# Side-chain substitutions in a minibinder against a CBS domain-containing protein

The target is a CBS domain-containing protein.

Target sequence: MDTRIATTADGIMSRPVVTVPPGLEVGAIAGLIRKHRISGIPVVDPEDHVLGLISEYDLLAKTGGTAAEIMTTAVISVSPDTAISDVRQLLVSQHIGRLPVLSGGRLAGIISRGDLVALLATEWVCGVCGEPARGESPPASCPKCGGDTAGFTLQEQPPGP

Starting binder sequence: MSEEEEIRYIRLTPVDKKGKKIKKSKKGKLDLYIIINFKKKKLSKKFVKIVKKILKPYDGVAIEILDKKGNILEIITKEEFEELLEKYKEQ

This is the structural model for those sequences.
Amino acid sequence: MDTRIATTADGIMSRPVVTVPPGLEVGAIAGLIRKHRISGIPVVDPEDHVLGLISEYDLLAKTGGTAAEIMTTAVISVSPDTAISDVRQLLVSQHIGRLPVLSGGRLAGIISRGDLVALLATEWVCGVCGEPARGESPPASCPKCGGDTAGFTLQEQPPGP
Amino acid sequence: MSEEEEIRYIRLTPVDKKGKKIKKSKKGKLDLYIIINFKKKKLSKKFVKIVKKILKPYDGVAIEILDKKGNILEIITKEEFEELLEKYKEQ
């Protein structure tokens, strides 16, 4: 039984991450944003070191021909083992739009507020009796039948109606 | 030559009153990396405020300036880091 508990950035980050090299032209970057429906693209070197981050604002408001010319270079990032509570504080309380996740100085993932919202929509279902429970993690035991936490399975929406 | 050559990673690790790095064993650990191009961009007032707020609850911070390969180029004090933030902050 694989019971995953999303307690750290690694457990909620999006991957693979769409990235661009610093020399890529703005038109191609806009194409990637449209194709992949993303709103923040890391600019990386060939070894996946983060050089900057490009938002829709950067594309629309800045003048320049390449990723390096328009990117935002003052970037806050976290590690894969950063607690979700710290991630939430950065994304929500400090109004940061996107957080790159760096492992050993290299890009491992990216986190948005949408990734946090997905946790709120999470529902766990007891594998013994079907009792639902909402939360970031399964309950320690089923409140209805007493079943073990390992018996819960993840369901993103409640059964309904 | 390129903008990448002026980019630095600044690793900030909070420390307790004894200078020991703070570890969150149940929830993970906080590693804060700041990427700055010293030739190109001023830091927004919002960015500087966010960095200061993140670190305010800690008694101190270990601050390492790194190149892209992770080599430590310089170790600076909190006061020196605050001076750096103010030097590059938009007015």

All structures and binding outcomes here come from computed predictions of the interface, not from measurements.

## Trial 1: F47Y + K53Q

F47Y + K53Q likely loosens predicted binding relative to the baseline, the best design so far and here the starting binder. Phe47, in the binder's first helix, packs against target Ala74, Val75 and Ile76. Tyrosine loses the Val75 contact, and its hydroxyl may suit this nonpolar patch poorly. Binder Gln53, like the lysine it replaces, only grazes target Gln94. The baseline stays.

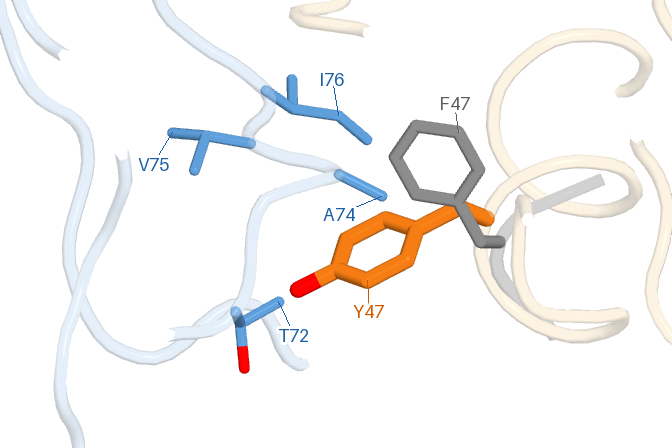
F47Y near target Ala74, Val75 and Ile76, with the old side chain gray, the new one orange and target residues blue. These views use one predicted model apiece and draw its polar contacts as dashes; only those that persist from model to model count as bonds in the text.

## Trial 2: L32I + K53N

Predicted binding after L32I + K53N is improved. Position 32, in the binder's second strand, remains at the margin of target Ile76 and Ser77. In the binder's helix, Asn53 now packs against target Gln94 and hydrogen-bonds to it. This pairing of amides plausibly contributes, although it is not tested alone. Both substitutions enter the baseline.

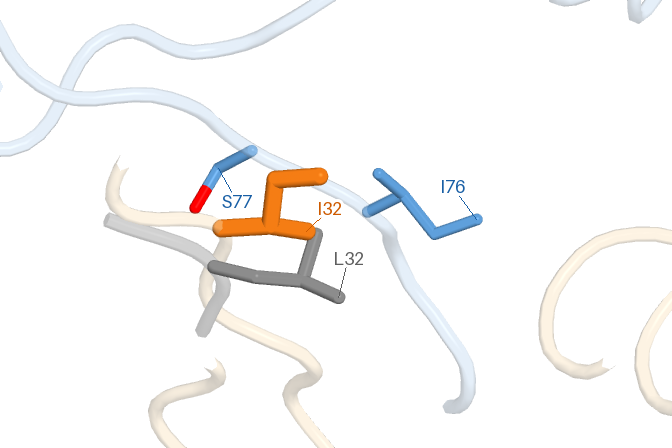
L32I beside target Ile76 and Ser77.

## Trial 3: E3K + I34E

Predicted binding with E3K + I34E worsens. Binder loop position 3 loses its faint contact with target Ala68. On the binder's second strand, Glu34 sits beside target Val75 and Ile76, nonpolar neighbors that offer a carboxylate little compensation for lost water. Binder Lys29 and Asn37 also release target Asp81 and Thr73, respectively. Neither substitution is kept.

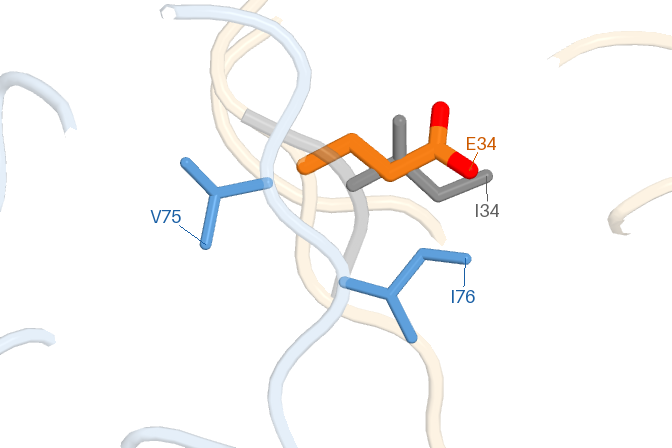
I34E beside target Val75 and Ile76.

## Trial 4: M1R + D31E

Following M1R + D31E, the target is predicted to be bound about as well as by the baseline. The binder's first residue has no stable contact in either form. Loop residue Glu31 keeps the aspartate's charge and its light contact with target Ser77, Val78, Ser79 and Thr82. The baseline is unchanged.

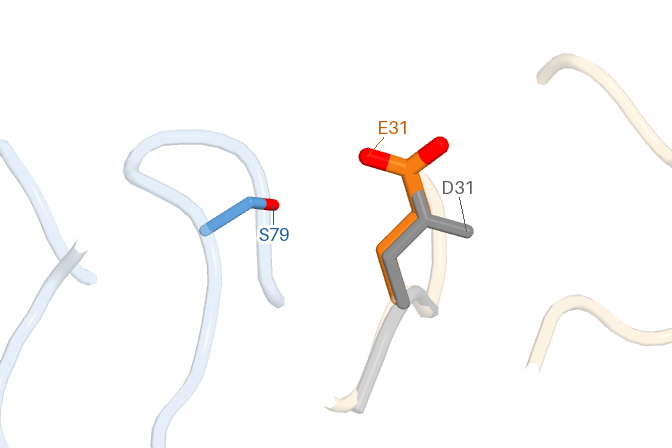
D31E near target Ser79.

## Trial 5: K24R + G28P + I34E + F47Y

With K24R + G28P + I34E + F47Y in place, the binder is predicted to bind much more loosely. Binder Tyr47 again loses target Val75, and Glu34 again brings charge to that nonpolar stretch. In the binder's loop, Arg24 makes no lasting contact, and Pro28 brushes target Asp86 instead of Thr8 and Asp81.

Binder Tyr9 moves its hydrogen bond from the backbone of target Val50 to that of Gly105, and binder Lys29 loses its backbone pairing with target Asp81. These changes suggest a shifted interface, and the set is dropped.

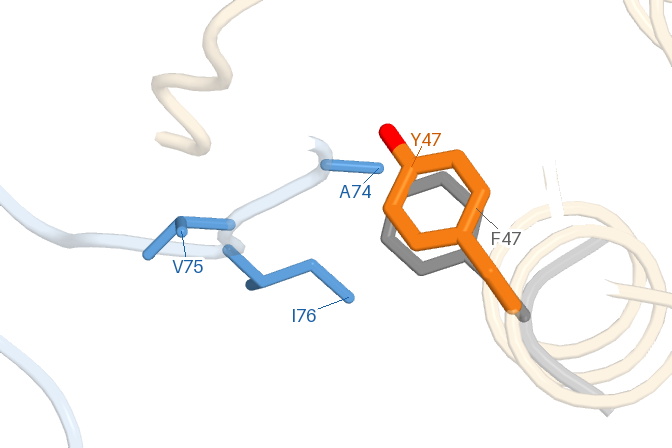
F47Y against target Ala74, Val75 and Ile76.

## Trial 6: D31G + K40F + K41Y + I54T

D31G + K40F + K41Y + I54T likely makes the binder a looser one than the baseline, as modelled. Binder Gly31 gains a backbone hydrogen bond with target Ser79, but the aromatic loop residues at 40 and 41 find no steady partner. In the binder's helix, the smaller, polar Thr54 gives up isoleucine's packing on target Ile76 and Leu90, and binder Ile35 stops packing on target Val75. Lost hydrophobic contact may outweigh the new bond. The baseline stays.

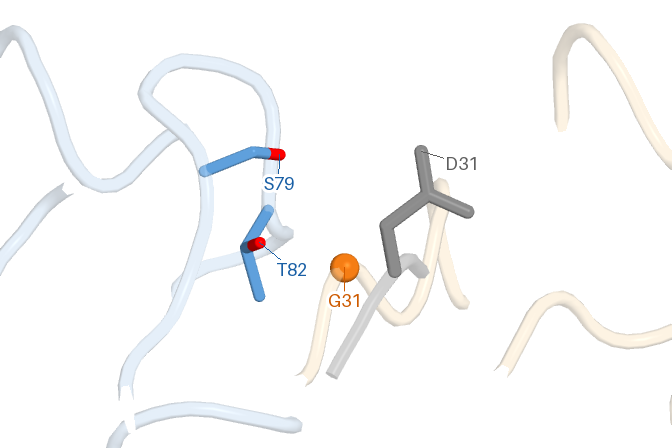
D31G near target Ser79 and Thr82.

## Trial 7: L12P + K18N + D31E + Y33W

Computed binding after L12P + K18N + D31E + Y33W is improved. Binder Trp33 preserves tyrosine's strand pairing with target Ser77 and its packing on Leu102, with a larger ring. Binder Glu31 now hydrogen-bonds to target Ser79 and Thr82 and packs on the latter. Binder Pro12 and Asn18 make no steady target contact.

Elsewhere, binder Ile34 gains packing on target Ile76, while binder Lys29 leaves target Asp81. D31E brought no predicted gain in trial 4, so any benefit probably depends on its companions. All four substitutions are carried forward.

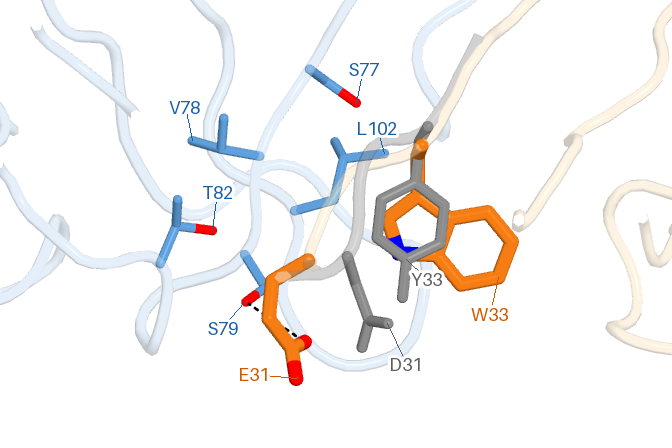
Y33W and D31E with target Ser77, Val78, Ser79, Thr82 and Leu102.

## Trial 8: I32N + W33Q

Predicted binding with I32N + W33Q worsens. Both substitutions make the binder's second strand more polar. Gln33 keeps the backbone hydrogen bonds to target Ser77 but no longer packs on Leu102, and Asn32 loses a light contact with target Leu90. Strand pairing thus appears to need support from nonpolar side chains. The baseline is retained.

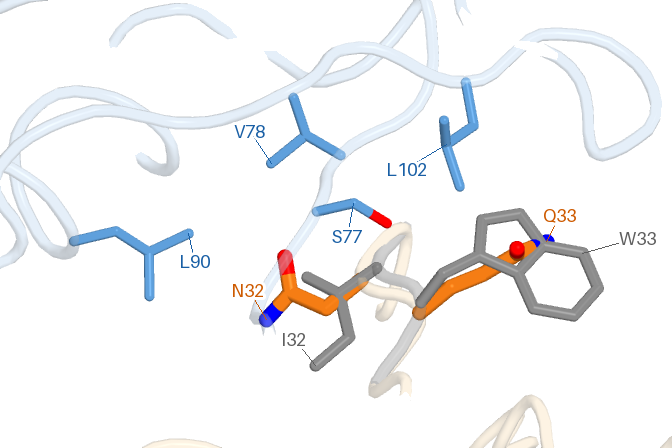
W33Q and I32N near target Ser77, Val78, Leu90 and Leu102.

## Trial 9: I34T + K40R + F47W + I54V

Following I34T + K40R + F47W + I54V, the target is predicted to be bound far worse than by the baseline. Binder Trp47 adds a hydrogen bond to the backbone of target Ala74 but loses Val75. The smaller Thr34 and Val54 of the binder both stop packing on target Ile76, although Val54 reaches Gln94. Binder Arg40 loses target Thr73. Thinner packing around this target strand is a likely cause, and the set is discarded.

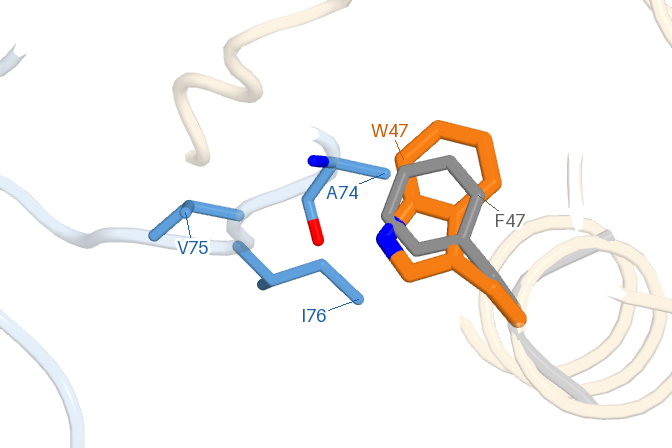
F47W against target Ala74, Val75 and Ile76.

## Trial 10: E4Q + I35M + I54T + K68Y

Once E4Q + I35M + I54T + K68Y is introduced, the binder is expected to bind more loosely. Binder Gln4 replaces a like-charge encounter with target Asp45 by a hydrogen bond, and strand residue Met35 extends its packing to target Leu51 and Thr73. However, binder Tyr68 forfeits lysine's salt bridge to target Asp45 and the hydrogen bond to His49, while Thr54 again loses target Ile76. These losses may mask useful changes, but none of the four is kept.

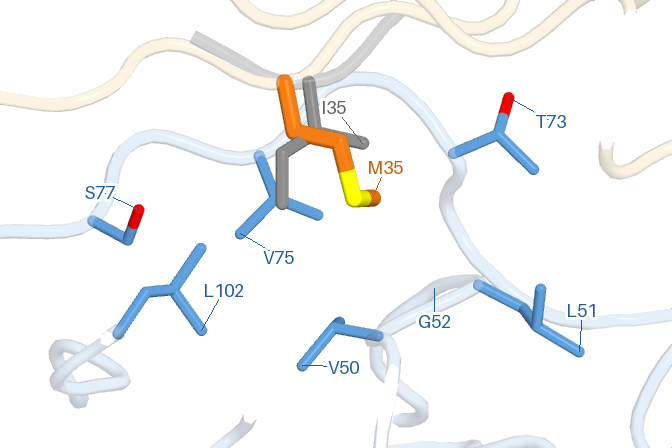
I35M among target Val50, Leu51, Thr73 and Val75.

## Trial 11: E31R + K41P + F47Q + K68E

E31R + K41P + F47Q + K68E likely makes the binder much looser in the predictions. Binder Arg31 trades a hydrogen bond to target Ser79 for a salt bridge with Asp81, and Pro41 removes a positive charge near target Lys62. Against this, binder Gln47 packs only on target Ala74, leaving Val75 and Ile76. The charge reversal at binder position 68 breaks the salt bridge to target Asp45. The losses at 47 and 68 plausibly dominate, and the baseline stands.

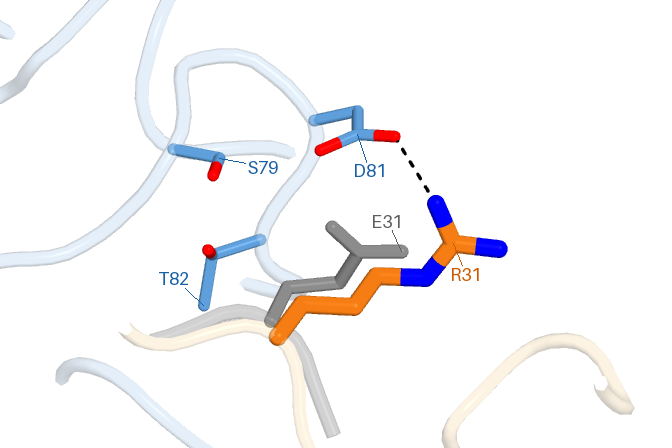
E31R near target Ser79, Asp81 and Thr82.

## Trial 12: T13V + I63M

Predicted binding after T13V + I63M is improved. The positions lie in the binder's first and third strands, and neither touches the target steadily before or after. Binder Ile54 gains packing on target Gln94, while binder Lys46 loses a hydrogen bond to the backbone of target His95. The contacts do not explain the gain, which may arise within the binder's fold. Both substitutions join the baseline.

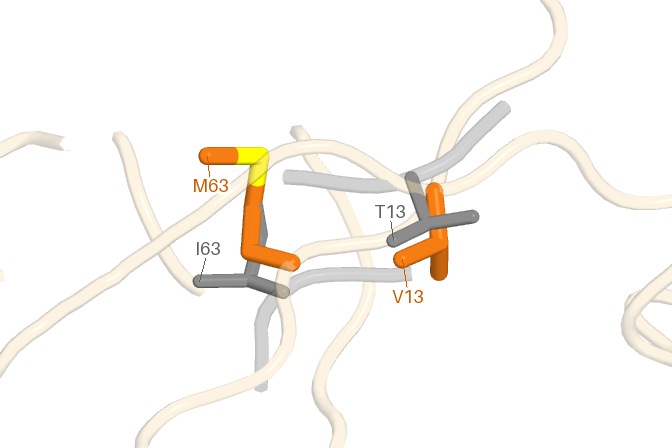
T13V and I63M, with no target residue close enough to be drawn.

## Trial 13: E5D + E31D + K41Y + I54E

Modelled binding with E5D + E31D + K41Y + I54E worsens. Binder Asp5 loses a faint contact with target Leu51. Binder Asp31 hydrogen-bonds to target Ser79 but lies near the like-charged Asp81, and Tyr41 packs on target Ala74. Binder Glu54 gains hydrogen bonds to target Gln89 and Gln94, yet leaves Ile76 and puts a charge against Leu90, which may cost more than those bonds return. The baseline stays.

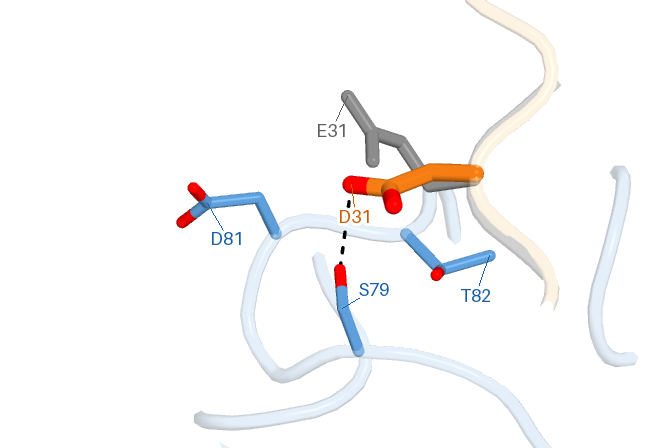
E31D near target Ser79, Asp81 and Thr82.

## Trial 14: E4Y + G28N + F38P + D59P

Following E4Y + G28N + F38P + D59P, the target is predicted to be bound better than by the baseline. Binder Glu4 has no steady contact in the baseline, whereas Tyr4 packs on target Pro22, Leu51 and Met71, a nonpolar patch suited to a ring. Binder Lys40 also packs on target Thr73, and Asn53 regains its hydrogen bond to target Gln94.

The other substituted loop residues make no stable target contact, though the prolines may stiffen the binder. Tyr4 is the most visible contributor but is not isolated. All four are carried forward.

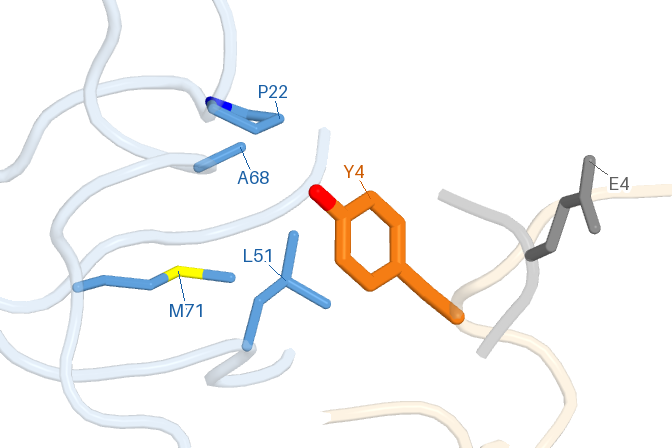
E4Y near target Pro22, Leu51, Ala68 and Met71, with the old binder laid onto the new pose.

## Trial 15: Y4I + I7L + I50W + Y58K

With Y4I + I7L + I50W + Y58K in place, the binder is predicted to bind more loosely. Binder Ile4 and Leu7 keep their predecessors' packing partners, including target Leu51. In the binder's helix, the bulky Trp50 hydrogen-bonds to the backbone of target Gln94 but loses Ile76, a possible source of the decline. Binder Lys58 loses a light contact with target Asp86, and Lys40 releases target Thr73. The baseline is retained.

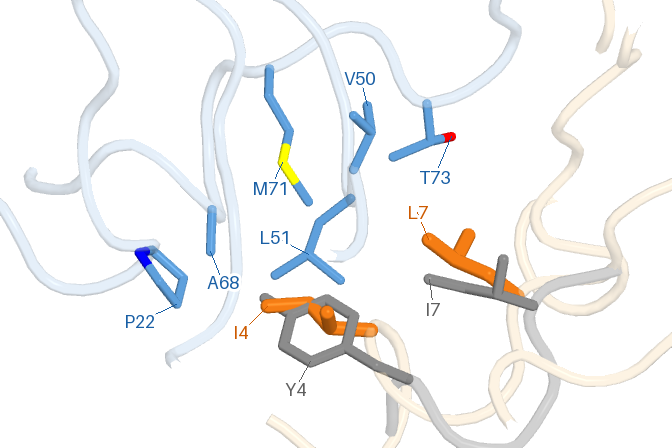
Y4I and I7L near target Pro22, Val50, Leu51 and Met71.

## Trial 16: Y4W + I32Y + W33M + I36W

Y4W + I32Y + W33M + I36W likely leaves predicted binding looser than the baseline's. Binder Trp4 keeps target Pro22 and Leu51 but loses Met71. On the binder's second strand, Tyr32 gains packing on target Val78, Asp86 and Leu90, Met33 still covers target Leu102, and Trp36 only skims target Thr73 and Ala74. The contacts give no clear account of the decline, and the set is not adopted.

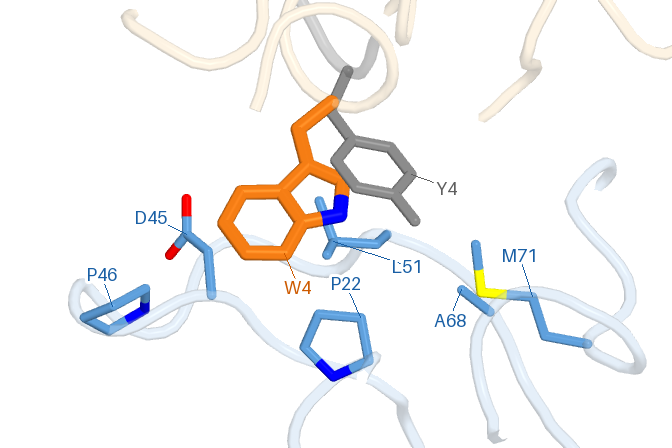
Y4W near target Pro22, Leu51 and Met71.

## Final design and target preferences

The best design is the baseline from trial 14, which accumulates the substitutions of trials 2, 7, 12 and 14. It is predicted to bind far better than the starting binder, with a confidently modelled interface.

Final binder sequence: MSEYEEIRYIRPVPVDKNGKKIKKSKKNKLEIWIIINPKKKKLSKKFVKIVKNILKPYPGVAMEILDKKGNILEIITKEEFEELLEKYKEQ

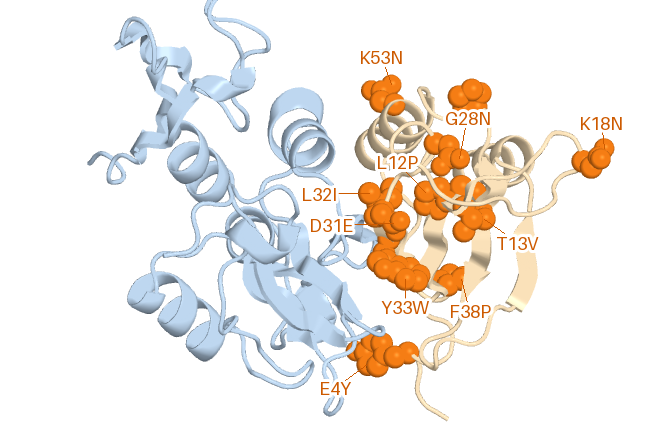
The final complex, with the target pale blue, the binder pale orange and side chains that differ from the start as orange spheres.

The predictions favor a binder strand whose backbone at positions 33 and 35 pairs with target Ser77 and Val75, supported by nonpolar side chains. Binder Trp33 covers target Leu102, and Ile35 covers target Val50 and Val75. From the binder's helix, Phe47, Ile50 and Ile54 converge on target Ile76 and extend to Val75, Ile96 and Leu90, respectively. Binder Tyr4 and Ile7 add hydrophobic packing around target Leu51.

Around this core, the favored polar contacts are binder Lys68 with target Asp45, binder Asn53 with target Gln94, binder Glu31 with target Thr82, and binder Tyr9 with the backbone of target Val50.

The predictions disfavor variants that replace binder Phe47, shrink Ile54 or make it polar, put polar side chains at positions 32 to 34 in place of hydrophobic ones, or remove the positive charge at 68. Each of these changes came with others, so the individual assignments are inferences. The recurring pattern is that variants gaining a hydrogen bond or salt bridge at the expense of packing on target Val75 and Ile76 are predicted to bind less well.